User: How can a small helical protein grip a site where greasy side chains and polar backbone groups lie side by side across strands and loops? The target is a peptidase C51 domain-containing protein from Chromatiaceae, and the binder is a 63-residue minibinder.

Target sequence: MGLKWQCVEFARRWLVERRGLDFASVATAADIWDEVQVYRDLEDGREWLVTSHPNGSPLPPKPGDLFVYGRGYRGTGHVAVVVEVAKDRGWLAIAEQNFDNRPWPGTYARRLPLVRHTGVSGVGWWVLDAYLIGWKRAVDPGLAE

Starting binder: NEDIELEGKEQNLSESDLTLLRKLYVEIFNEIQAQFPGKLTAYELNRASTIIARREWRAIKAQ

Computed backbone of the complex, before any changes:
Amino acid sequence: MGLKWQCVEFARRWLVERRGLDFASVATAADIWDEVQVYRDLEDGREWLVTSHPNGSPLPPKPGDLFVYGRGYRGTGHVAVVVEVAKDRGWLAIAEQNFDNRPWPGTYARRLPLVRHTGVSGVGWWVLDAYLIGWKRAVDPGLAE
Amino acid sequence: NEDIELEGKEQNLSESDLTLLRKLYVEIFNEIQAQFPGKLTAYELNRASTIIARREWRAIKAQ
Repeated sequence: MGLKWQCVEFARRWLVERRGLDFASVATAADIWDEVQVYRDLEDGREWLVTSHPNGSPLPPKPGDLFVYGRGYRGTGHVAVVVEVAKDRGWLAIAEQNFDNRPWPGTYARRLPLVRHTGVSGVGWWVLDAYLIGWKRAVDPGLAE
Repeated sequence: NEDIELEGKEQNLSESDLTLLRKLYVEIFNEIQAQFPGKLTAYELNRASTIIARREWRAIKAQ
């Protein structure tokens, strides 16, 4: 069973502590992509819609997004949290719990190239990390104007 | 699974399709290299360029 649950638990704790949001249990991190369609606001019980943005999306990643990785990553996938996007959008940073023989120490940031490409369908944003499916984003129902 | 695995492995690609894919690959490779001068490995450049080129090729074919 290993350390696969550490990445999901880290992402959950980040959302709970920094945004007051939680999501339902999943069997593996990769399942977040298809199965997590709402977050629950822990203060008032409202559900926030969670939108999915495949890698290459016209909407670039933002701090607070979850990066979800497919099952090519160790059979279970992986999940990380976007914590910073450079002002020039040349890179972004993610926080994650990677089991690489490290205890649960708090945030652990890694920088990734963020590529902009304009094609026939417009601008697309590509994050260069293996097995990345895309990013999940909560839509605040109070800000839906 | 939403991995960027190109479905063209089993497709019959015409000579014009291959020409377009090669052109897209070169253009995108140069674009990425210009965005990240000296910052990416050859593997990262080749993989990113291939994935993005095939996605763009599919978008063009769907027009």

Reply: It has to cover nonpolar surface while compensating any polar group it cuts off from water. Every effect on binding described here is a computed judgment, drawn from how a model rates a predicted structure of the interface, with nothing measured. Each trial is compared with the working design, the best one up to that point.

User: The first trial is Ile28Thr, in the binder's second helix. The isoleucine rests against target His117. What happens?

Reply: The variant ranks about the same, so Ile28 stays. The model cannot place this binder reliably, which leaves threonine's contacts unknown.

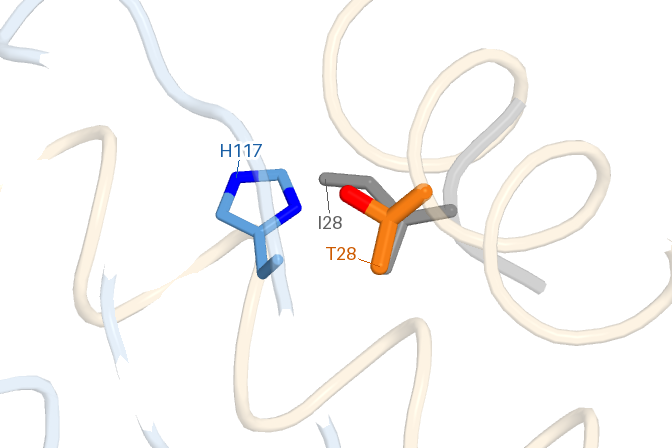
Ile28Thr beside target His117, with the old side chain gray, the new one orange and the target's residues blue. These views use one predicted model apiece and draw its polar contacts as dashes; some don't hold up in repeat predictions, and the text doesn't count them.

User: What about Phe36Trp? This binder loop residue touches target Gly90, Pro113 and Val115.

Reply: Predicted binding is essentially unchanged, and the substitution is not kept. Tryptophan still meets Gly90 and Val115 but loses Pro113, so a larger ring seems to offer nothing extra.

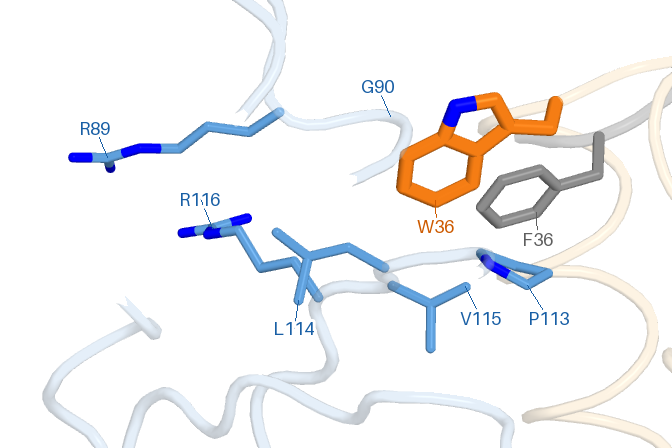
Phe36Trp among target residues including Gly90, Pro113 and Val115.

User: Next is Glu2Tyr + Glu31Tyr + Arg55Gly. Glu2 has no steady partner, Glu31 lies against target His117 and hydrogen-bonds to it, and Arg55 leans on target Trp126.

Reply: The combination is expected to hurt and is dropped. No dependable arrangement emerges. Removing the Glu31 carboxylate or the Arg55 side chain could be responsible, and glycine can loosen a helix, but these effects are not separated.

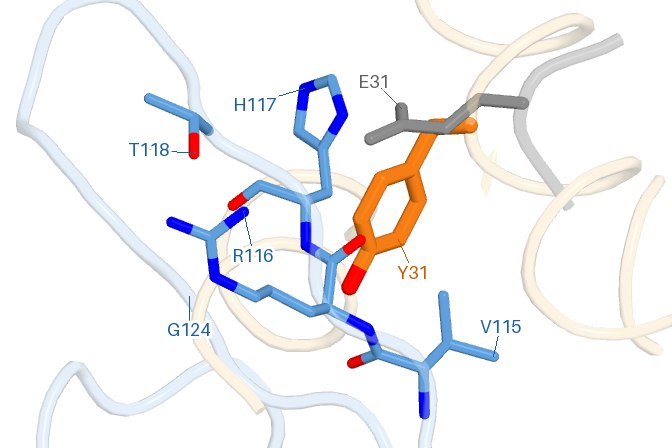
Glu31Tyr near target Arg116, His117 and Thr118, with the variant laid onto the earlier design's pose.

User: And Ile28Gln, again replacing the isoleucine next to target His117?

Reply: This one ranks lower, so Ile28 remains. The variant's placement is uncertain. Since threonine is tolerated, polarity alone is an unlikely cause; the position may prefer a compact, beta-branched side chain to a long, flexible one.

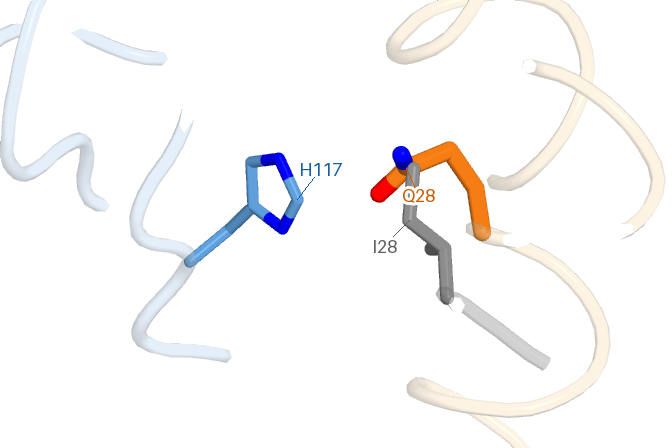
Ile28Gln next to target His117.

User: What does Glu2Ala do? That glutamate, in the first helix, makes no lasting target contact.

Reply: It is expected neither to help nor to hurt, and is left out. Alanine finds no steady partner either, as suits a position outside the interface.

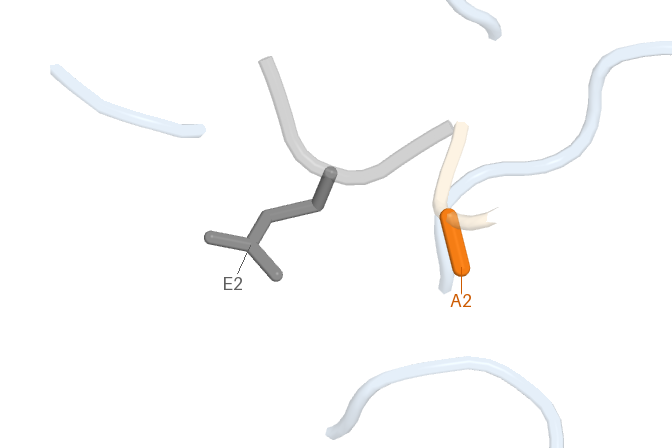
Glu2Ala, with the old binder laid onto the new pose and no target residue close enough to draw.

User: Ile4Ala trims another first-helix residue without a steady target contact. Does that matter?

Reply: The ranking hardly moves, and Ile4 stays. The predicted complex is too uncertain to say what the alanine does.

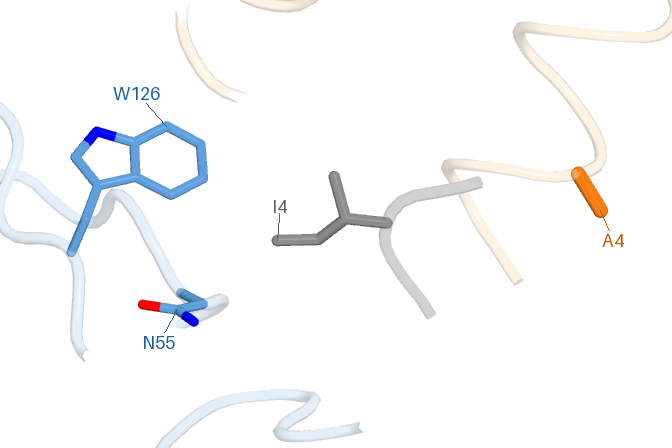
Ile4Ala with target Asn55 and Trp126, the variant laid onto the earlier design's pose.

User: Asn1Asp adds a negative charge at the binder's amino terminus, where asparagine has no consistent partner. What follows?

Reply: The modelled interface holds level, so the working design is unchanged. Aspartate also forms no lasting contact, which probably leaves its charge little to act on.

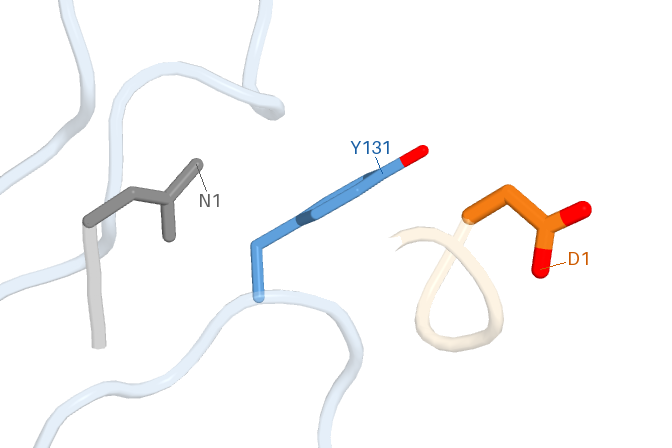
Asn1Asp with target Tyr131, the old binder laid onto the new pose.

User: How about Glu2Gln + Asp3Ser + Glu31Ala? Of these, only Glu31 steadily engages the target, touching and hydrogen-bonding to His117.

Reply: Together they are predicted to weaken binding and are discarded. The model gives no trustworthy placement. Both combinations that replace Glu31 rank lower, suggesting that its hydrogen bond matters, though neither isolates it.

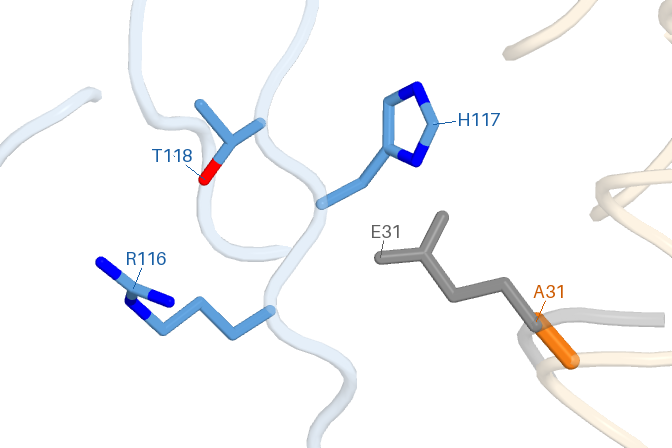
Glu31Ala near target Arg116, His117 and Thr118.

User: Phe36Gln puts an amide where the ring meets target Gly90, Pro113 and Val115. How does it fare?

Reply: The modelled interface improves greatly, and this becomes the working design. Gln36 gives up Pro113 and Val115, stays against Gly90 and hydrogen-bonds to the backbone of target Leu114. Binder Gln35 also gains packing against target Arg116. The amide probably satisfies a backbone group on the strand that neither phenylalanine nor tryptophan pairs with.

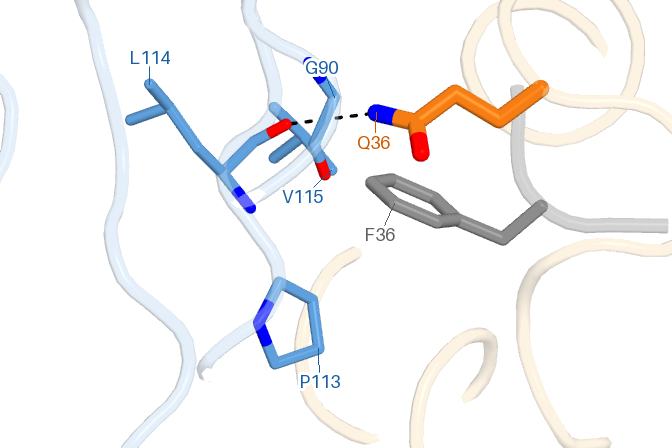
Phe36Gln with target Gly90, Pro113, Leu114 and Val115.

User: Ile51Gln is in the third helix, where isoleucine lies against target Trp126. What is the result?

Reply: It is predicted to strengthen binding, and joins Gln36 in the working design. Gln51 keeps the Trp126 contact, while binder Leu40 now reaches target Leu128. Glutamine may cover the ring while turning a polar tip toward water, though the contacts do not settle the reason.

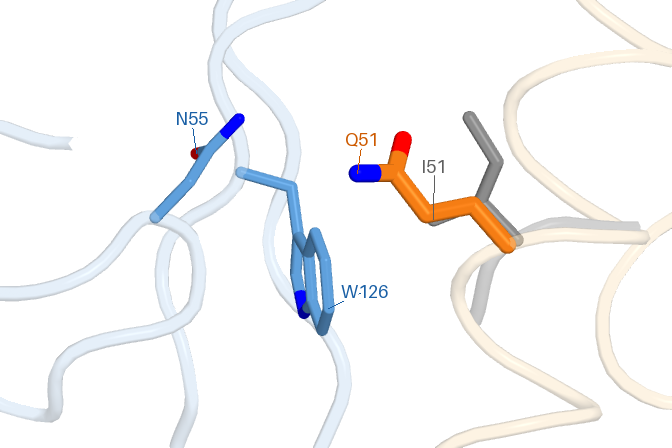
Ile51Gln beside target Asn55 and Trp126.

User: Glu44Asp shortens a third-helix side chain that only grazes target Pro113 and Leu128. Any effect?

Reply: No real change in binding is predicted, and Glu44 stays. Aspartate brushes the same residues with the same charge, which likely explains the tie.

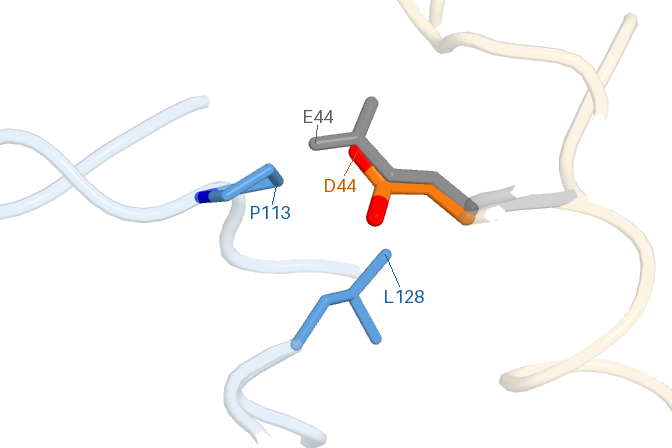
Glu44Asp near target Pro113 and Leu128.

User: And Thr19Ala, at a second-helix position with no regular target contact?

Reply: It ranks alongside the working design and is not adopted. Alanine likewise stays clear of the target, so the interface presumably feels little difference.

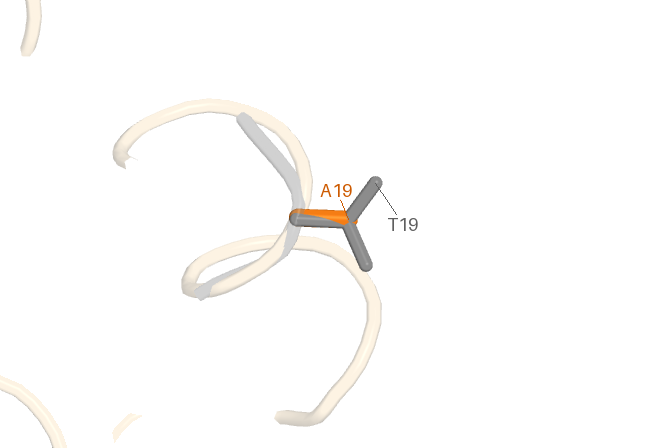
Thr19Ala, with no target residue near enough to show.

User: Consider Gln35Tyr + Gln36Phe + Glu56Ile. Each old residue hydrogen-bonds to target backbone: Gln35 at Arg116, Gln36 now at Gly90 as well as Leu114, and Glu56 at Val120. They also touch Arg116, Gly90 and Gly119, respectively.

Reply: The modelled interface deteriorates sharply, and the set is rejected. Its geometry is unreliable, but none of the new side chains can reproduce an amide's or carboxylate's bonding. Lost backbone pairing is a plausible cause, with each substitution's share unknown.

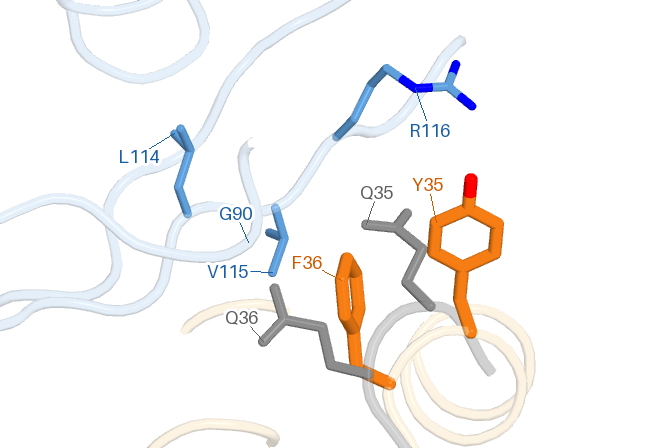
Gln36Phe and Gln35Tyr by target Gly90, Leu114, Val115 and Arg116, with the variant laid onto the earlier design's pose.

User: What about Gln35Trp alone? The glutamine, in the second helix, lies along target Arg116 and bonds to its backbone.

Reply: It is predicted to diminish binding greatly, so Gln35 stays. The model settles on no convincing complex. The bulky indole may fail to replace the amide's hydrogen bond, or simply not fit beside the strand.

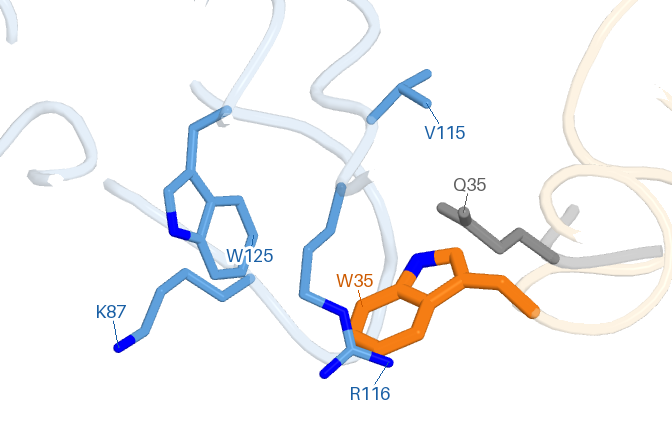
Gln35Trp with target Lys87, Val115, Arg116 and Trp125.

User: Next comes Gln51Tyr + Ile52Leu + Gln63Ile. Gln51 touches target Trp126, Ile52 touches target His117 and Trp126, and the terminal Gln63 meets target Val120.

Reply: This variant ranks far lower and is set aside. Tyr51 and Ile63 keep their predecessors' partners, but Leu52 retains only Trp126. Binder Leu40 loses target Leu128, and binder Arg55 loses its packing and backbone hydrogen bond at target Gly56. New contacts from binder Glu31 to target His117 and binder Gln36 to target Pro113 apparently cannot compensate. The binder may be sitting differently, with no single substitution clearly to blame.

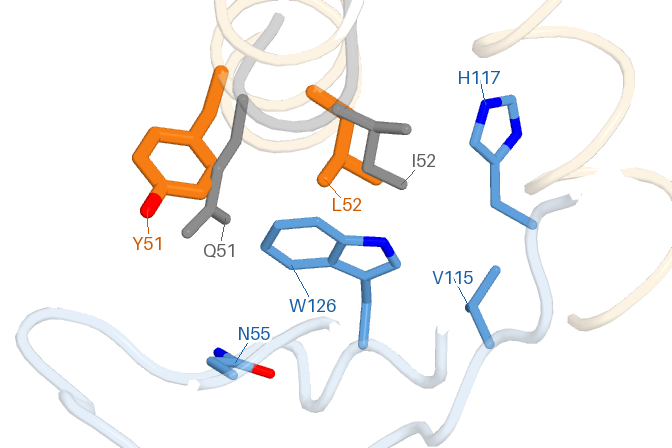
Ile52Leu and Gln51Tyr among target Asn55, Val115, His117 and Trp126.

User: What does Ile52Leu do by itself, replacing the isoleucine that spans target His117 and Trp126?

Reply: It is expected to hurt, though less than the combination, and Ile52 stays. Leucine again keeps Trp126 and loses His117. Binder Glu31 and Gln36 make the same gains as before, but binder Leu40 leaves target Pro113 and Leu128, and binder Gln51 leaves Trp126. Leucine and isoleucine are isomers, so the position of the branch probably matters here.

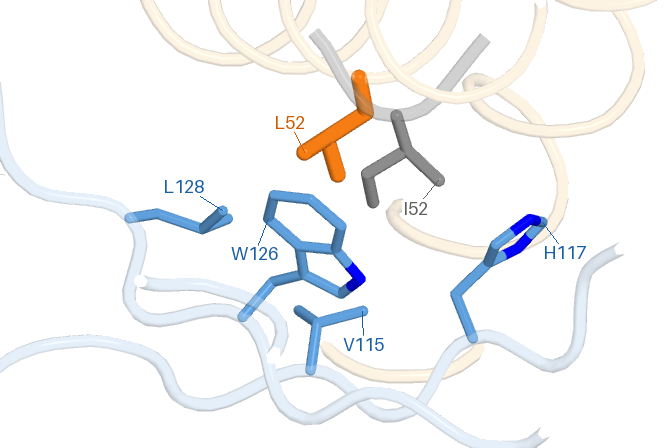
Ile52Leu with target Val115, His117, Trp126 and Leu128.

User: And Gln36Phe + Thr41Ser + Gln51Ile? Gln36 bonds to the target backbone at Gly90 and Leu114, loop residue Thr41 has no steady partner, and Gln51 rests on target Trp126.

Reply: Binding is predicted to weaken greatly, so none is kept. Phe36 touches target Gly90 and Val115 without those hydrogen bonds, Ser41 has no steady partner, and Ile51 still meets Trp126. Binder Glu56 gains packing against target Val120, while binder Arg55 loses its bond to target Gly56. Undoing both earlier gains likely explains the drop, although serine's part is not isolated.

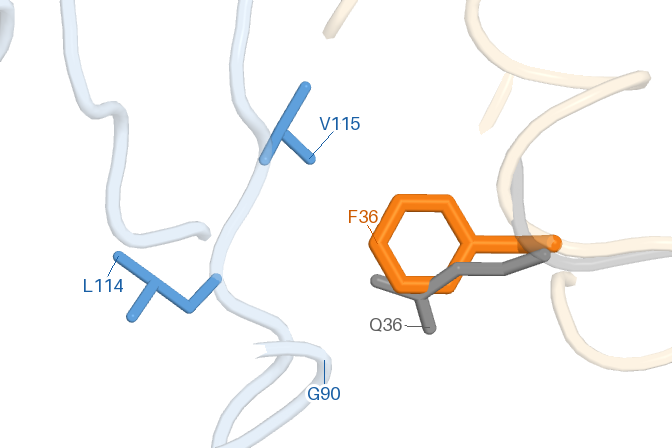
Gln36Phe beside target Gly90, Leu114 and Val115.

User: Leu24Val + Val26Ala + Ala48Gly shrinks three side chains. Leu24 and Val26, in the second helix, have no lasting target contact; Ala48, in the third, sits against target Leu128.

Reply: The trio is predicted to boost binding and is carried into the working design. Val24 and Ala26 remain off the interface, Gly48 only skims Leu128, and binder Glu44 settles against target Pro113. Smaller side chains might let the helices seat differently, but the contacts offer little explanation, and the credit belongs to the set.

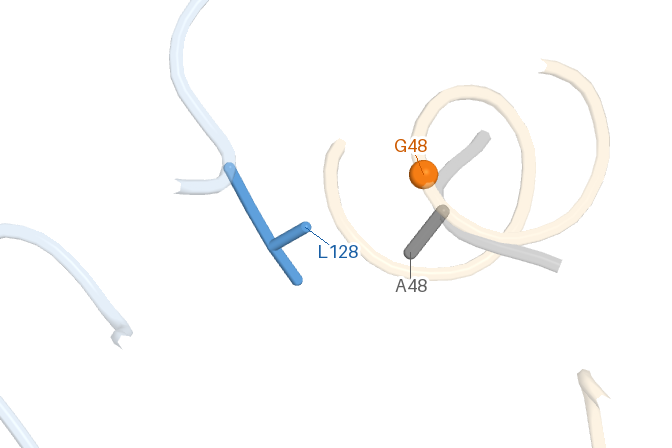
Ala48Gly next to target Leu128.

User: What about Ile52Phe, putting a ring where isoleucine contacts target His117 and Trp126?

Reply: The modelled interface deteriorates badly, and Ile52 is retained. Phenylalanine reaches target Asn55, Trp126 and Leu128 but misses His117. Binder Glu31, Ile32 and Gln35 gain packing, while binder Glu44 loses target Pro113 and binder Arg55 loses its hold on target Gly56. Like leucine, the ring seems to disturb a fit that depends on isoleucine's shape.

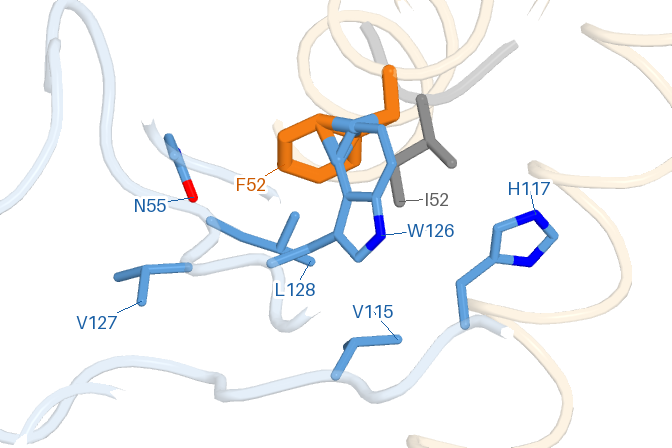
Ile52Phe among target residues including Asn55, His117, Trp126 and Leu128.

User: Which design comes out best overall?

Reply: The one carrying Leu24Val + Val26Ala + Phe36Gln + Ala48Gly + Ile51Gln. It ranks far higher than the start, and its interface is predicted with confidence.

Final binder: NEDIELEGKEQNLSESDLTLLRKVYAEIFNEIQAQQPGKLTAYELNRGSTQIARREWRAIKAQ

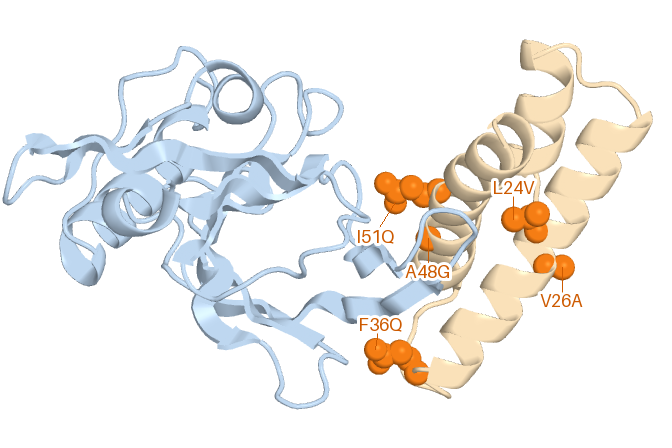
The whole final complex, with the target pale blue, the binder pale orange and side chains that differ from the start as orange spheres.

User: So what does this target want from a binder?

Reply: The predictions favor polar side chains that pair with the target's backbone. The clearest cases are binder Gln36, bonding to target Gly90 and Leu114, and binder Gln35, bonding to target Arg116. Binder Arg55 also bonds to the backbone of target Asn55 and Gly56, binder Glu56 to that of target Val120, and binder Glu31 to target His117, though these positions change only in combinations.

For packing, the predictions favor isoleucine at binder position 52, bridging target His117 and Trp126, glutamine at 51 against that tryptophan, and probably a beta-branched residue at 28. Binder Ile32, Leu40 and Ile60 add nonpolar cover but are never varied. Smaller residues at 24, 26 and 48 are favored as a group, while single substitutions away from the interface make little difference.

The predictions argue against aromatic rings in place of the glutamines at 35 and 36, glutamine at 28, and leucine or phenylalanine at 52.